User: An arginine at the very end of the target chain marks this site, just past an edge strand. The target is a YabP/YqfC family sporulation protein from Bacillota, and the design is a 67-residue minibinder.

Target: MNRFEDSDILTKTAELLDLPMDVVAGLPNLELLGDRQLFLSHHQGILSYSDTAIDVNCGALLVRVRGRGLQLLSMTGDEMRIGGTIEGIELTR

Starting binder: SKIKKVIIEFYKDGDGEPTIRELRFTNKNGADKSEDDFDDILRFLNEELGLKPSSFIKVLIALLIED

Predicted structure:
Amino acid sequence: MNRFEDSDILTKTAELLDLPMDVVAGLPNLELLGDRQLFLSHHQGILSYSDTAIDVNCGALLVRVRGRGLQLLSMTGDEMRIGGTIEGIELTR
Amino acid sequence: SKIKKVIIEFYKDGDGEPTIRELRFTNKNGADKSEDDFDDILRFLNEELGLKPSSFIKVLIALLIED
């Protein structure tokens, strides 16, 4: 997927859902790199950490990454990378 | 009814990109919901994006917050 298509999708999503674009753009980005790494941004910290589930505070929602052999590969104040076998994601508000 | 949780399960066979094997929605009472409530948006995503999980996840997050 190219960057133009991603931007167009955000715009169309905001219009269909009647949301301000700045709200949609500020939501977390999650990107799978195969099934072995997950990139996540706009986080506010880790709430729970194990090799089968990592719970991430993303403000308006909690993101749970489920899998096997999960470990935090890197983390900044805004971004993180989770390694292991990624089997699923749960989004809870 | 208001959607509380979105559950995404992935499937990968071989070295290809993971695809979504299962997509479930639950309301505040924990009852599962069909994806009918999001049918127009899911149809749009399939037609415009293919089935790349990263693009679906962002839209699913927006849907959850809007609802």
């Amino acid at each position: 997927m190219n960057r133009f298509e991603d931007s167009d999708i955000l715009t169309k999503t905001a219009e269909l859902l009647d949301l301000p674009m700045d709200v949609v753009a500020g939501l977390p980005n999650l990107e799978l790199l195969g099934d072995r790494q997950l990139f996540l941004s706009h986080h506010q910290g880790i709430l729970s950490y194990s090799d089968t589930a990592i719970d991430v505070n993303c403000g308006a929602l909690l993101v749970r990454v489920r899998g096997r052999g999960l470990q935090l590969l890197s983390m900044t104040g805004d971004e993180m990378r989770i390694g292991g076998t990624i089997e699923g994601i749960e989004l809870t508000r | 009814s208001k959607i509380k949780k979105v559950i995404i399960e992935f499937y990968k066979d071989g070295d290809g990109e993971p695809t979504i094997r299962e997509l479930r929605f639950t309301n505040k009472n924990g009852a599962d919901k069909s994806e009918d409530d999001f049918d127009d948006i899911l149809r749009f995503l399939n037609e415009e994006l293919g089935l790349k999980p990263s693009s679906f996840i962002k839209v699913l997050i927006a849907l959850l917050i809007e609802d």

How do they meet?

Reply: That arginine, R93, ends a run of backbone hydrogen bonds pairing the target's E87, I89, L91 and R93 with the binder's first strand. The binder's second helix lies against the target's L27, L30, L61 and L91. All structures and binding effects described here come from a structure prediction model, not from laboratory measurement.

User: Each mutant builds on the best design so far, the incumbent. What does I7P+I61W do to the starting binder?

Reply: The predicted effect is strongly negative, and no reliable binding arrangement emerges. Binder I7 rests on target E90, while I61 nestles among the target's L27, P28, L61 and L91. Proline may distort the strand, and tryptophan may overfill the pocket.

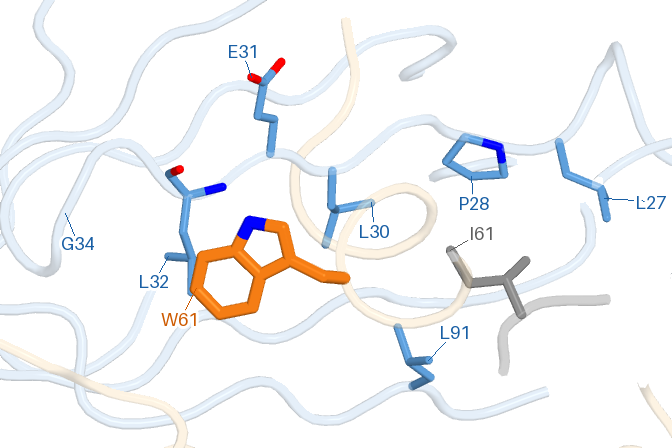
I61W overlaid on the earlier pose near target L27, P28 and L91, with the old side chain gray, the new orange and target residues blue. Each close-up shows one of several predicted models, with close polar atoms joined by dashes; the text counts only contacts that most of the models share.

User: What about I3M+T26I?

Reply: This mutant is a better predicted binder and becomes the incumbent. Loop residue 3 keeps its backbone hydrogen bond to target R93, and position 26, on the second strand, has no lasting target contact either way. The contacts do not explain the gain.

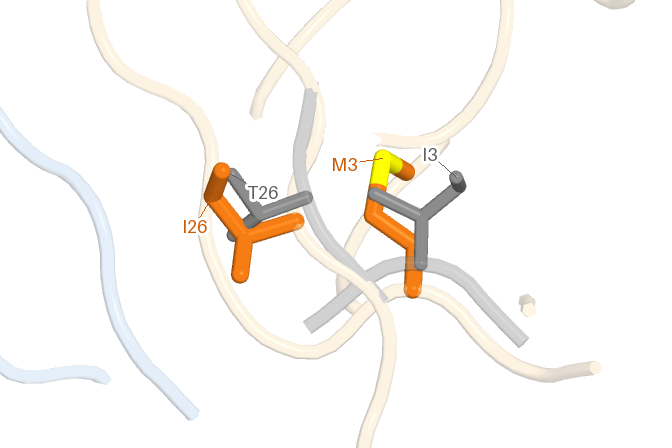
I3M+T26I, with no target residue near enough to draw.

User: And L64A+I65H, in the second helix?

Reply: Predicted binding is much weaker. L64 lies against target L61, L91, T92 and R93, but alanine packs only against L91. Histidine leaves the target's A60 and L61 for L27 and a backbone hydrogen bond to R93. Together they probably leave this greasy patch poorly covered.

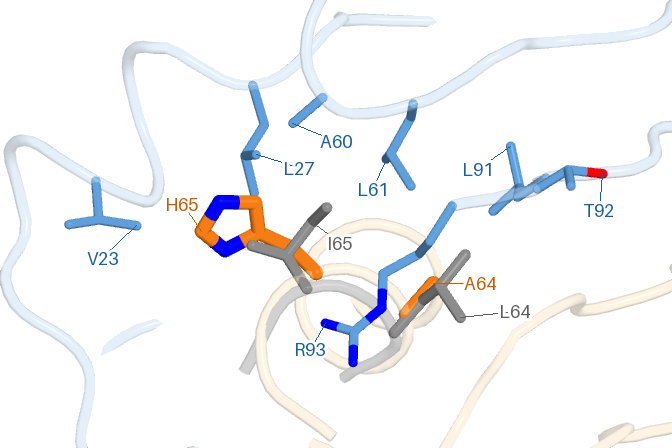
L64A+I65H beside target L27, L61, L91 and R93.

User: How does K5E+F10A fare?

Reply: It is a far poorer predicted binder, with no dependable placement. K5 forms a salt bridge with target E90, which glutamate would repel. F10 covers the target's L32 and E87 through I89, a surface alanine is too small to span. Either change could be responsible.

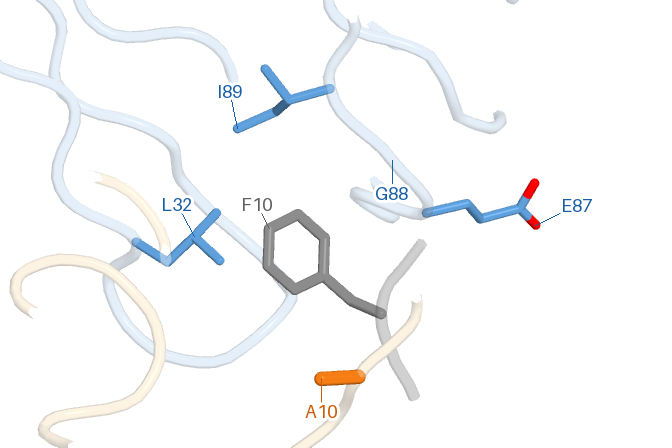
F10A overlaid on the earlier pose, with target L32, E87, G88 and I89.

User: What happens with L45Y+S55K?

Reply: The pair is predicted to boost binding and is carried forward. L45 grazes target L16 and S55 touches target I9, yet neither new helix residue makes a persistent contact. The binder shifts, and its K58 loses hydrogen bonds to target L27 and N29, so the reason for the gain is unclear.

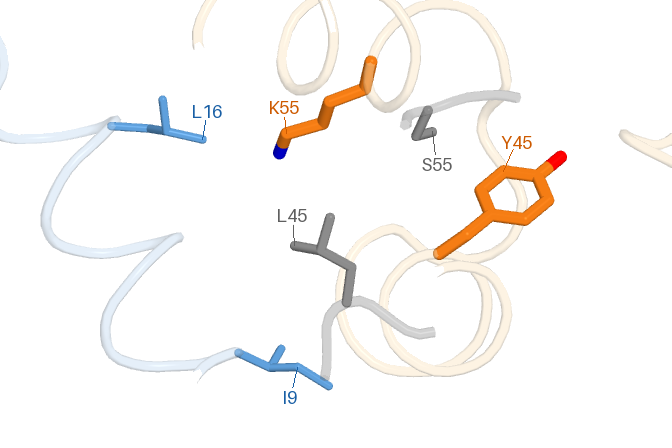
L45Y+S55K with target I9 and L16.

User: And V6A+K12R?

Reply: The predicted effect is sharply negative. Alanine preserves the strand's pairing and contact with target L91, though with less bulk. In the binder's loop, arginine gives up the lysine's salt bridge to target D35 and only brushes that area as the binder moves. Both changes could contribute.

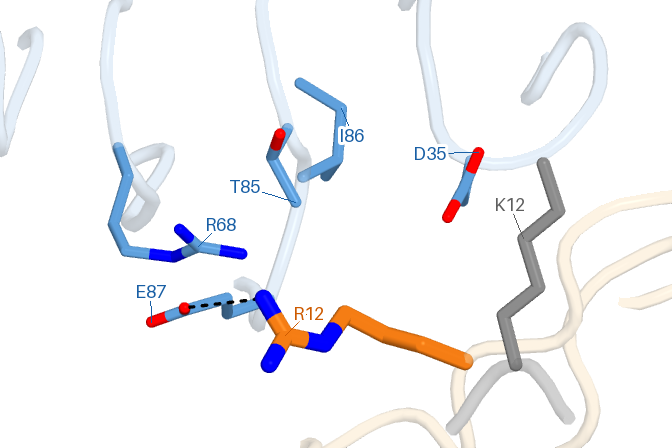
K12R near target D35, T85, I86 and E87.

User: What does D40E+S54N do?

Reply: Predicted binding is about the same, so the incumbent stays. The longer glutamate reaches from the first helix to target L10. Asparagine retains serine's contact with target E31 and hydrogen bond to the L32 backbone, which may be why it is tolerated here.

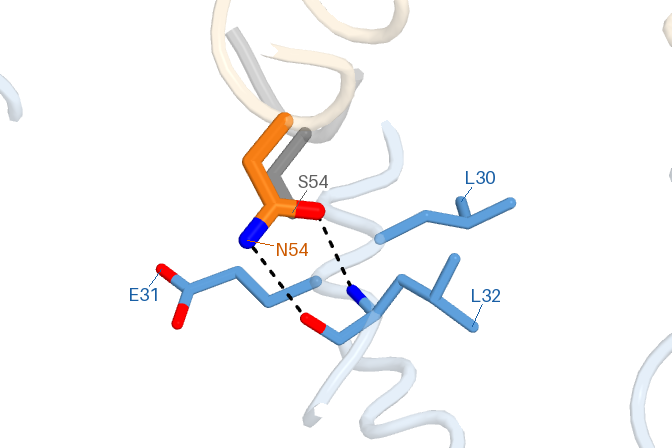
S54N beside target L30, E31 and L32.

User: How about F10L+E48A?

Reply: The predicted effect is neutral, and neither substitution is kept. Leucine still touches target L32 and pairs with the E87 backbone, trading G88 and I89 for I86. A smaller hydrophobic residue apparently suffices. Binder position 48 makes no consistent contact in either form.

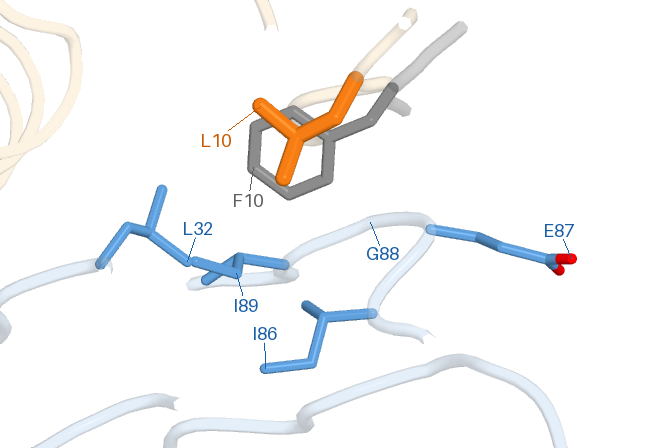
F10L with target L32 and I86 through I89.

User: And K5E+I8L, both in the first strand?

Reply: They are predicted to diminish binding greatly. The salt bridge to target E90 becomes a close encounter between negative charges. Leucine keeps the backbone bond to target I89 but loses isoleucine's packing there. Repulsion fits both K5E mutants, although neither isolates it.

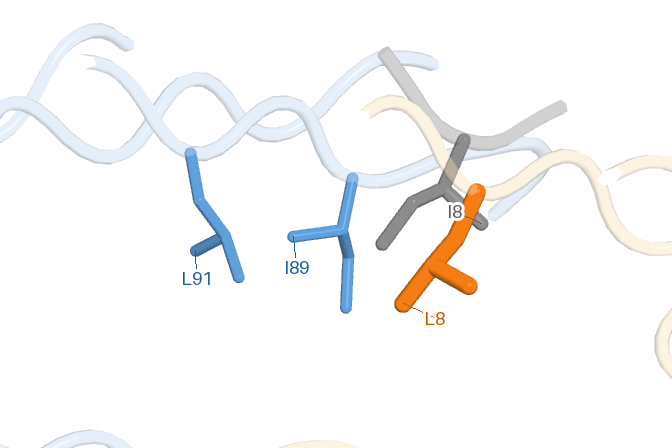
I8L beside target I89 and L91.

User: What comes of I8V+F44Y?

Reply: Predicted binding hardly changes, and the incumbent stands. Valine keeps both the backbone bond and the packing with target I89, perhaps because it shares isoleucine's strand-friendly branching near the backbone. In the first helix, position 44 moves from target I9 to L10.

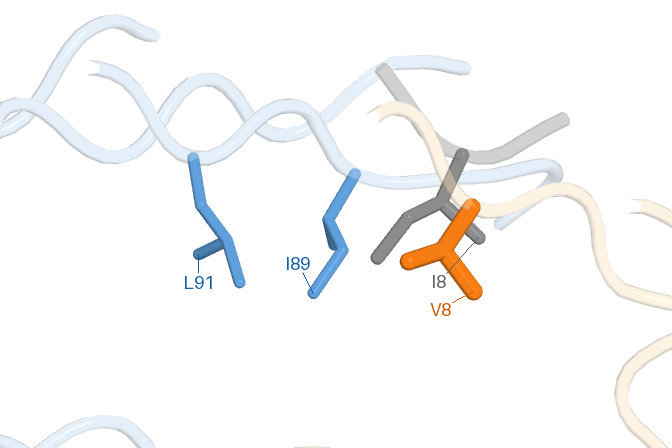
I8V beside target I89 and L91.

User: And D40E+F44I?

Reply: This is a comparable predicted binder and is not adopted. Glutamate again reaches target L10, while isoleucine loses the ring's contact with target I9. Either these contacts matter little or the changes offset each other.

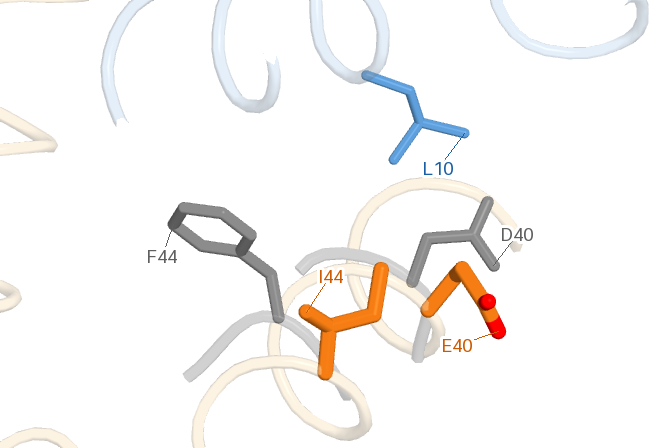
D40E+F44I near target L10, with the old binder overlaid on the new pose.

User: What about F10Y+D37E?

Reply: The predicted effect is positive, making this the incumbent. Tyrosine keeps the pairing with target E87 and contact with L32, reaches G34, D35 and I86, and hydrogen-bonds to the G34 backbone. Its hydroxyl plausibly anchors this end of the strand. E37 has no lasting contact, whereas D37 skims target N2 and R3. The binder also shifts: its Y45 gains a hydrogen bond to target T13, its I8 reaches target L91, and its K12 loses the salt bridge to target D35.

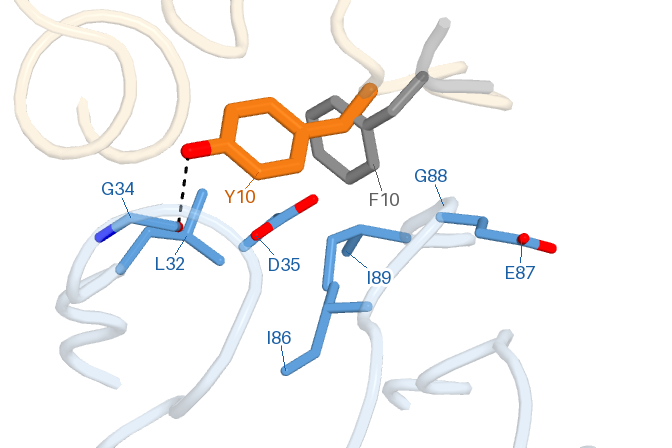
F10Y among target L32, G34, D35 and I86.

User: How does I41Q+I61F compare?

Reply: Predicted binding is far weaker, with no trustworthy docking. Glutamine puts a polar group where binder I41 meets target I9. Phenylalanine may crowd the hollow formed by target L27, P28, L61 and L91. That would fit I61W too, though both rings come with another substitution.

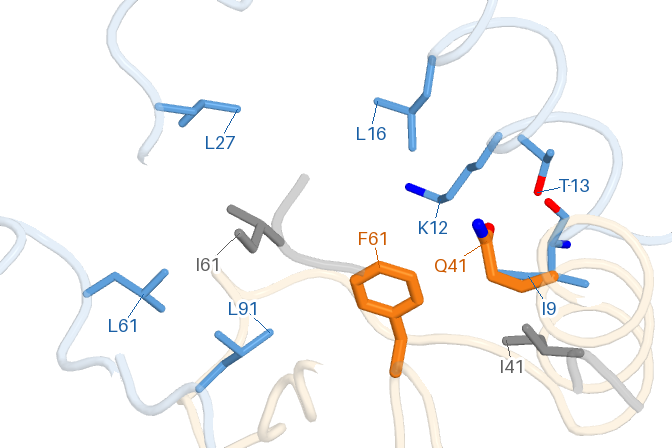
I41Q+I61F overlaid on the earlier pose, with target I9, L27, L61 and L91.

User: And Y10F+F25I?

Reply: It is a poorer predicted binder. Removing the hydroxyl removes the bond to target G34; the binder shifts, and its I8 stops packing against target I89 and L91. This supports a role for tyrosine, although position 25, without stable target contact in either form, could affect the binder's fold.

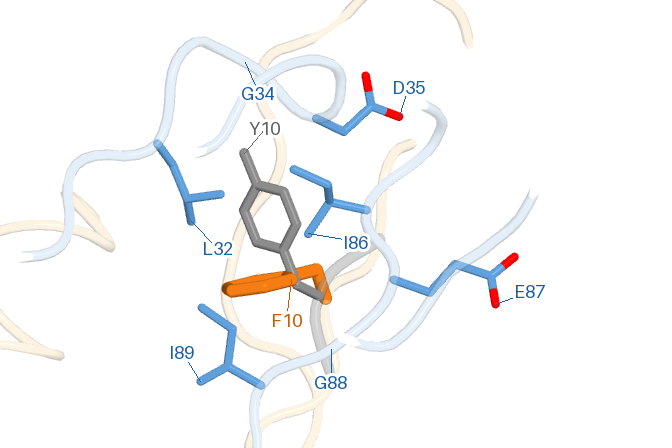
Y10F among target L32, G34, D35 and I89.

User: What does K58R+V59L do in the second helix?

Reply: It is predicted to diminish binding markedly. Faint contacts become firmer, with arginine hydrogen-bonding to target N29 and leucine pressing against L16 and L17. However, binder Y10 loses target G34, and binder I8 loses its packing with target I89. The bulkier helix face may unsettle the strand.

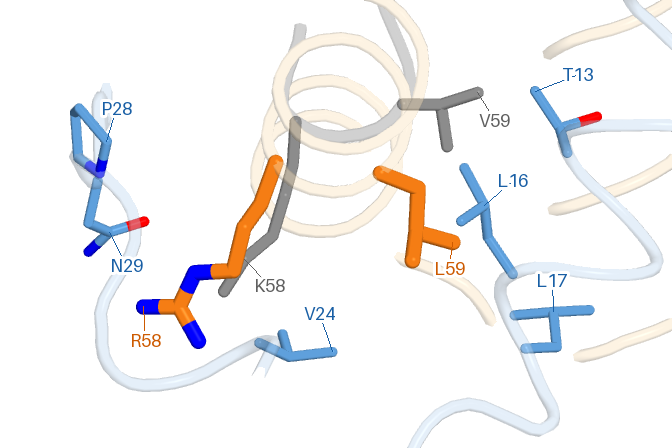
K58R+V59L near target L16, L17 and N29.

User: And D32E+S54N?

Reply: Predicted binding is much weaker. Binder loop position 32 stays off the interface. Asparagine keeps the bond to the target's L32 backbone but loses serine's bond to E31, and Y10 parts from target G34 as the binder shifts. S54N is tolerated alongside D40E, so this incumbent's geometry or D32E may make the difference.

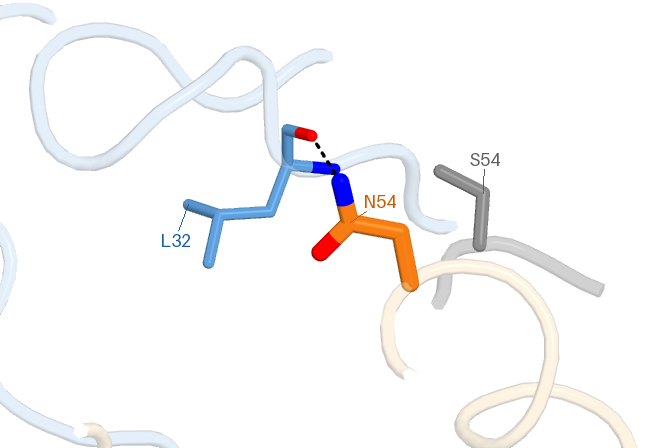
S54N by target L32, with the old binder overlaid on the new pose.

User: How about S1D+I8E?

Reply: The predicted effect is severely negative, leaving the binder's position uncertain. S1 only grazes target R93, whereas I8 sits against target I89 and L91. Burying a charge beside those hydrophobic residues seems the likelier cause.

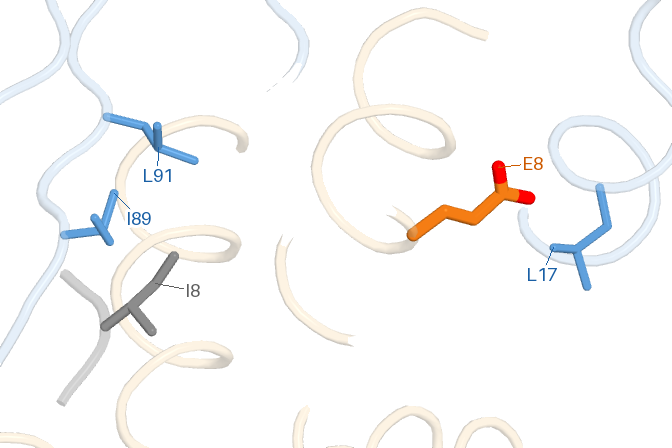
I8E overlaid on the earlier pose, with target L17, I89 and L91.

User: What happens with E9D+I65Y?

Reply: This mutant is a much poorer predicted binder. Aspartate preserves the strand's salt bridge with target R66. Tyrosine stays on target L27 but exchanges L61 for R93. The binder shifts, losing I8's packing and Y10's bond to target G34, possibly to accommodate the large ring or the shorter acid.

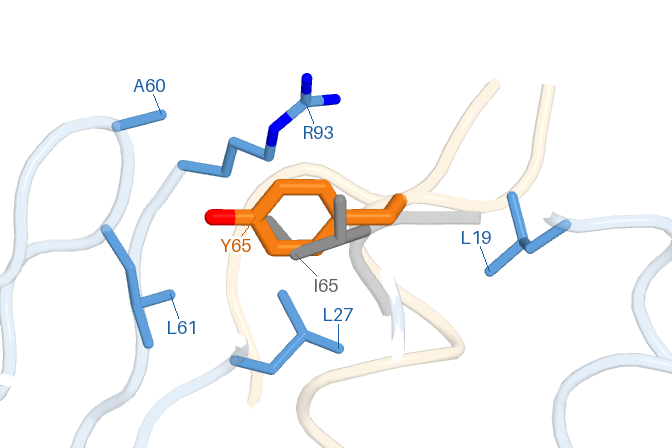
I65Y near target L27, L61 and R93.

User: Which design is best overall?

Reply: The incumbent carrying I3M+T26I+L45Y+S55K+F10Y+D37E is a far better predicted binder than the start, with a confidently modelled interface.

Its sequence: SKMKKVIIEYYKDGDGEPTIRELRFINKNGADKSEDEFDDILRFYNEELGLKPSKFIKVLIALLIED

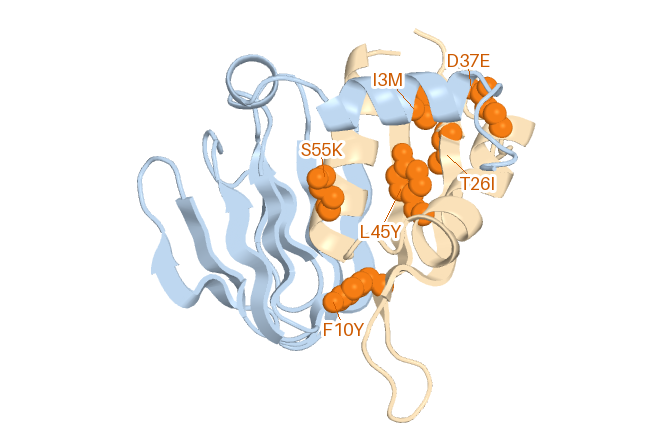
The final complex, with the target pale blue, the binder pale orange and side chains differing from the start as orange spheres.

User: So what does this target want from a binder?

Reply: The predictions favor a strand paired with the target's edge from E87 to R93. Its hydrophobic face has branched residues, V6 and I8, against target L91 and I89, with valine also tolerated at 8. Its other face matches charges, K5 with target E90 and E9 with target R66. At binder position 10, tyrosine appears preferable, combining packing on target L32 with a hydrogen bond to G34.

In the second helix, they favor a small polar S54 beside target E31 and L32, and aliphatic I57, I61, L64 and I65 across the target's leucine-rich patch. Binder positions 40, 44 and 48 look more permissive.

They disfavor acids at binder positions 5 and 8, proline in the strand, alanine at 6, 10 or 64, rings at 61 or 65, and extra bulk at 58 and 59. Because the substitutions come in pairs, each preference is an inference, but new helix contacts seem a poor trade when they cost the strand its packing.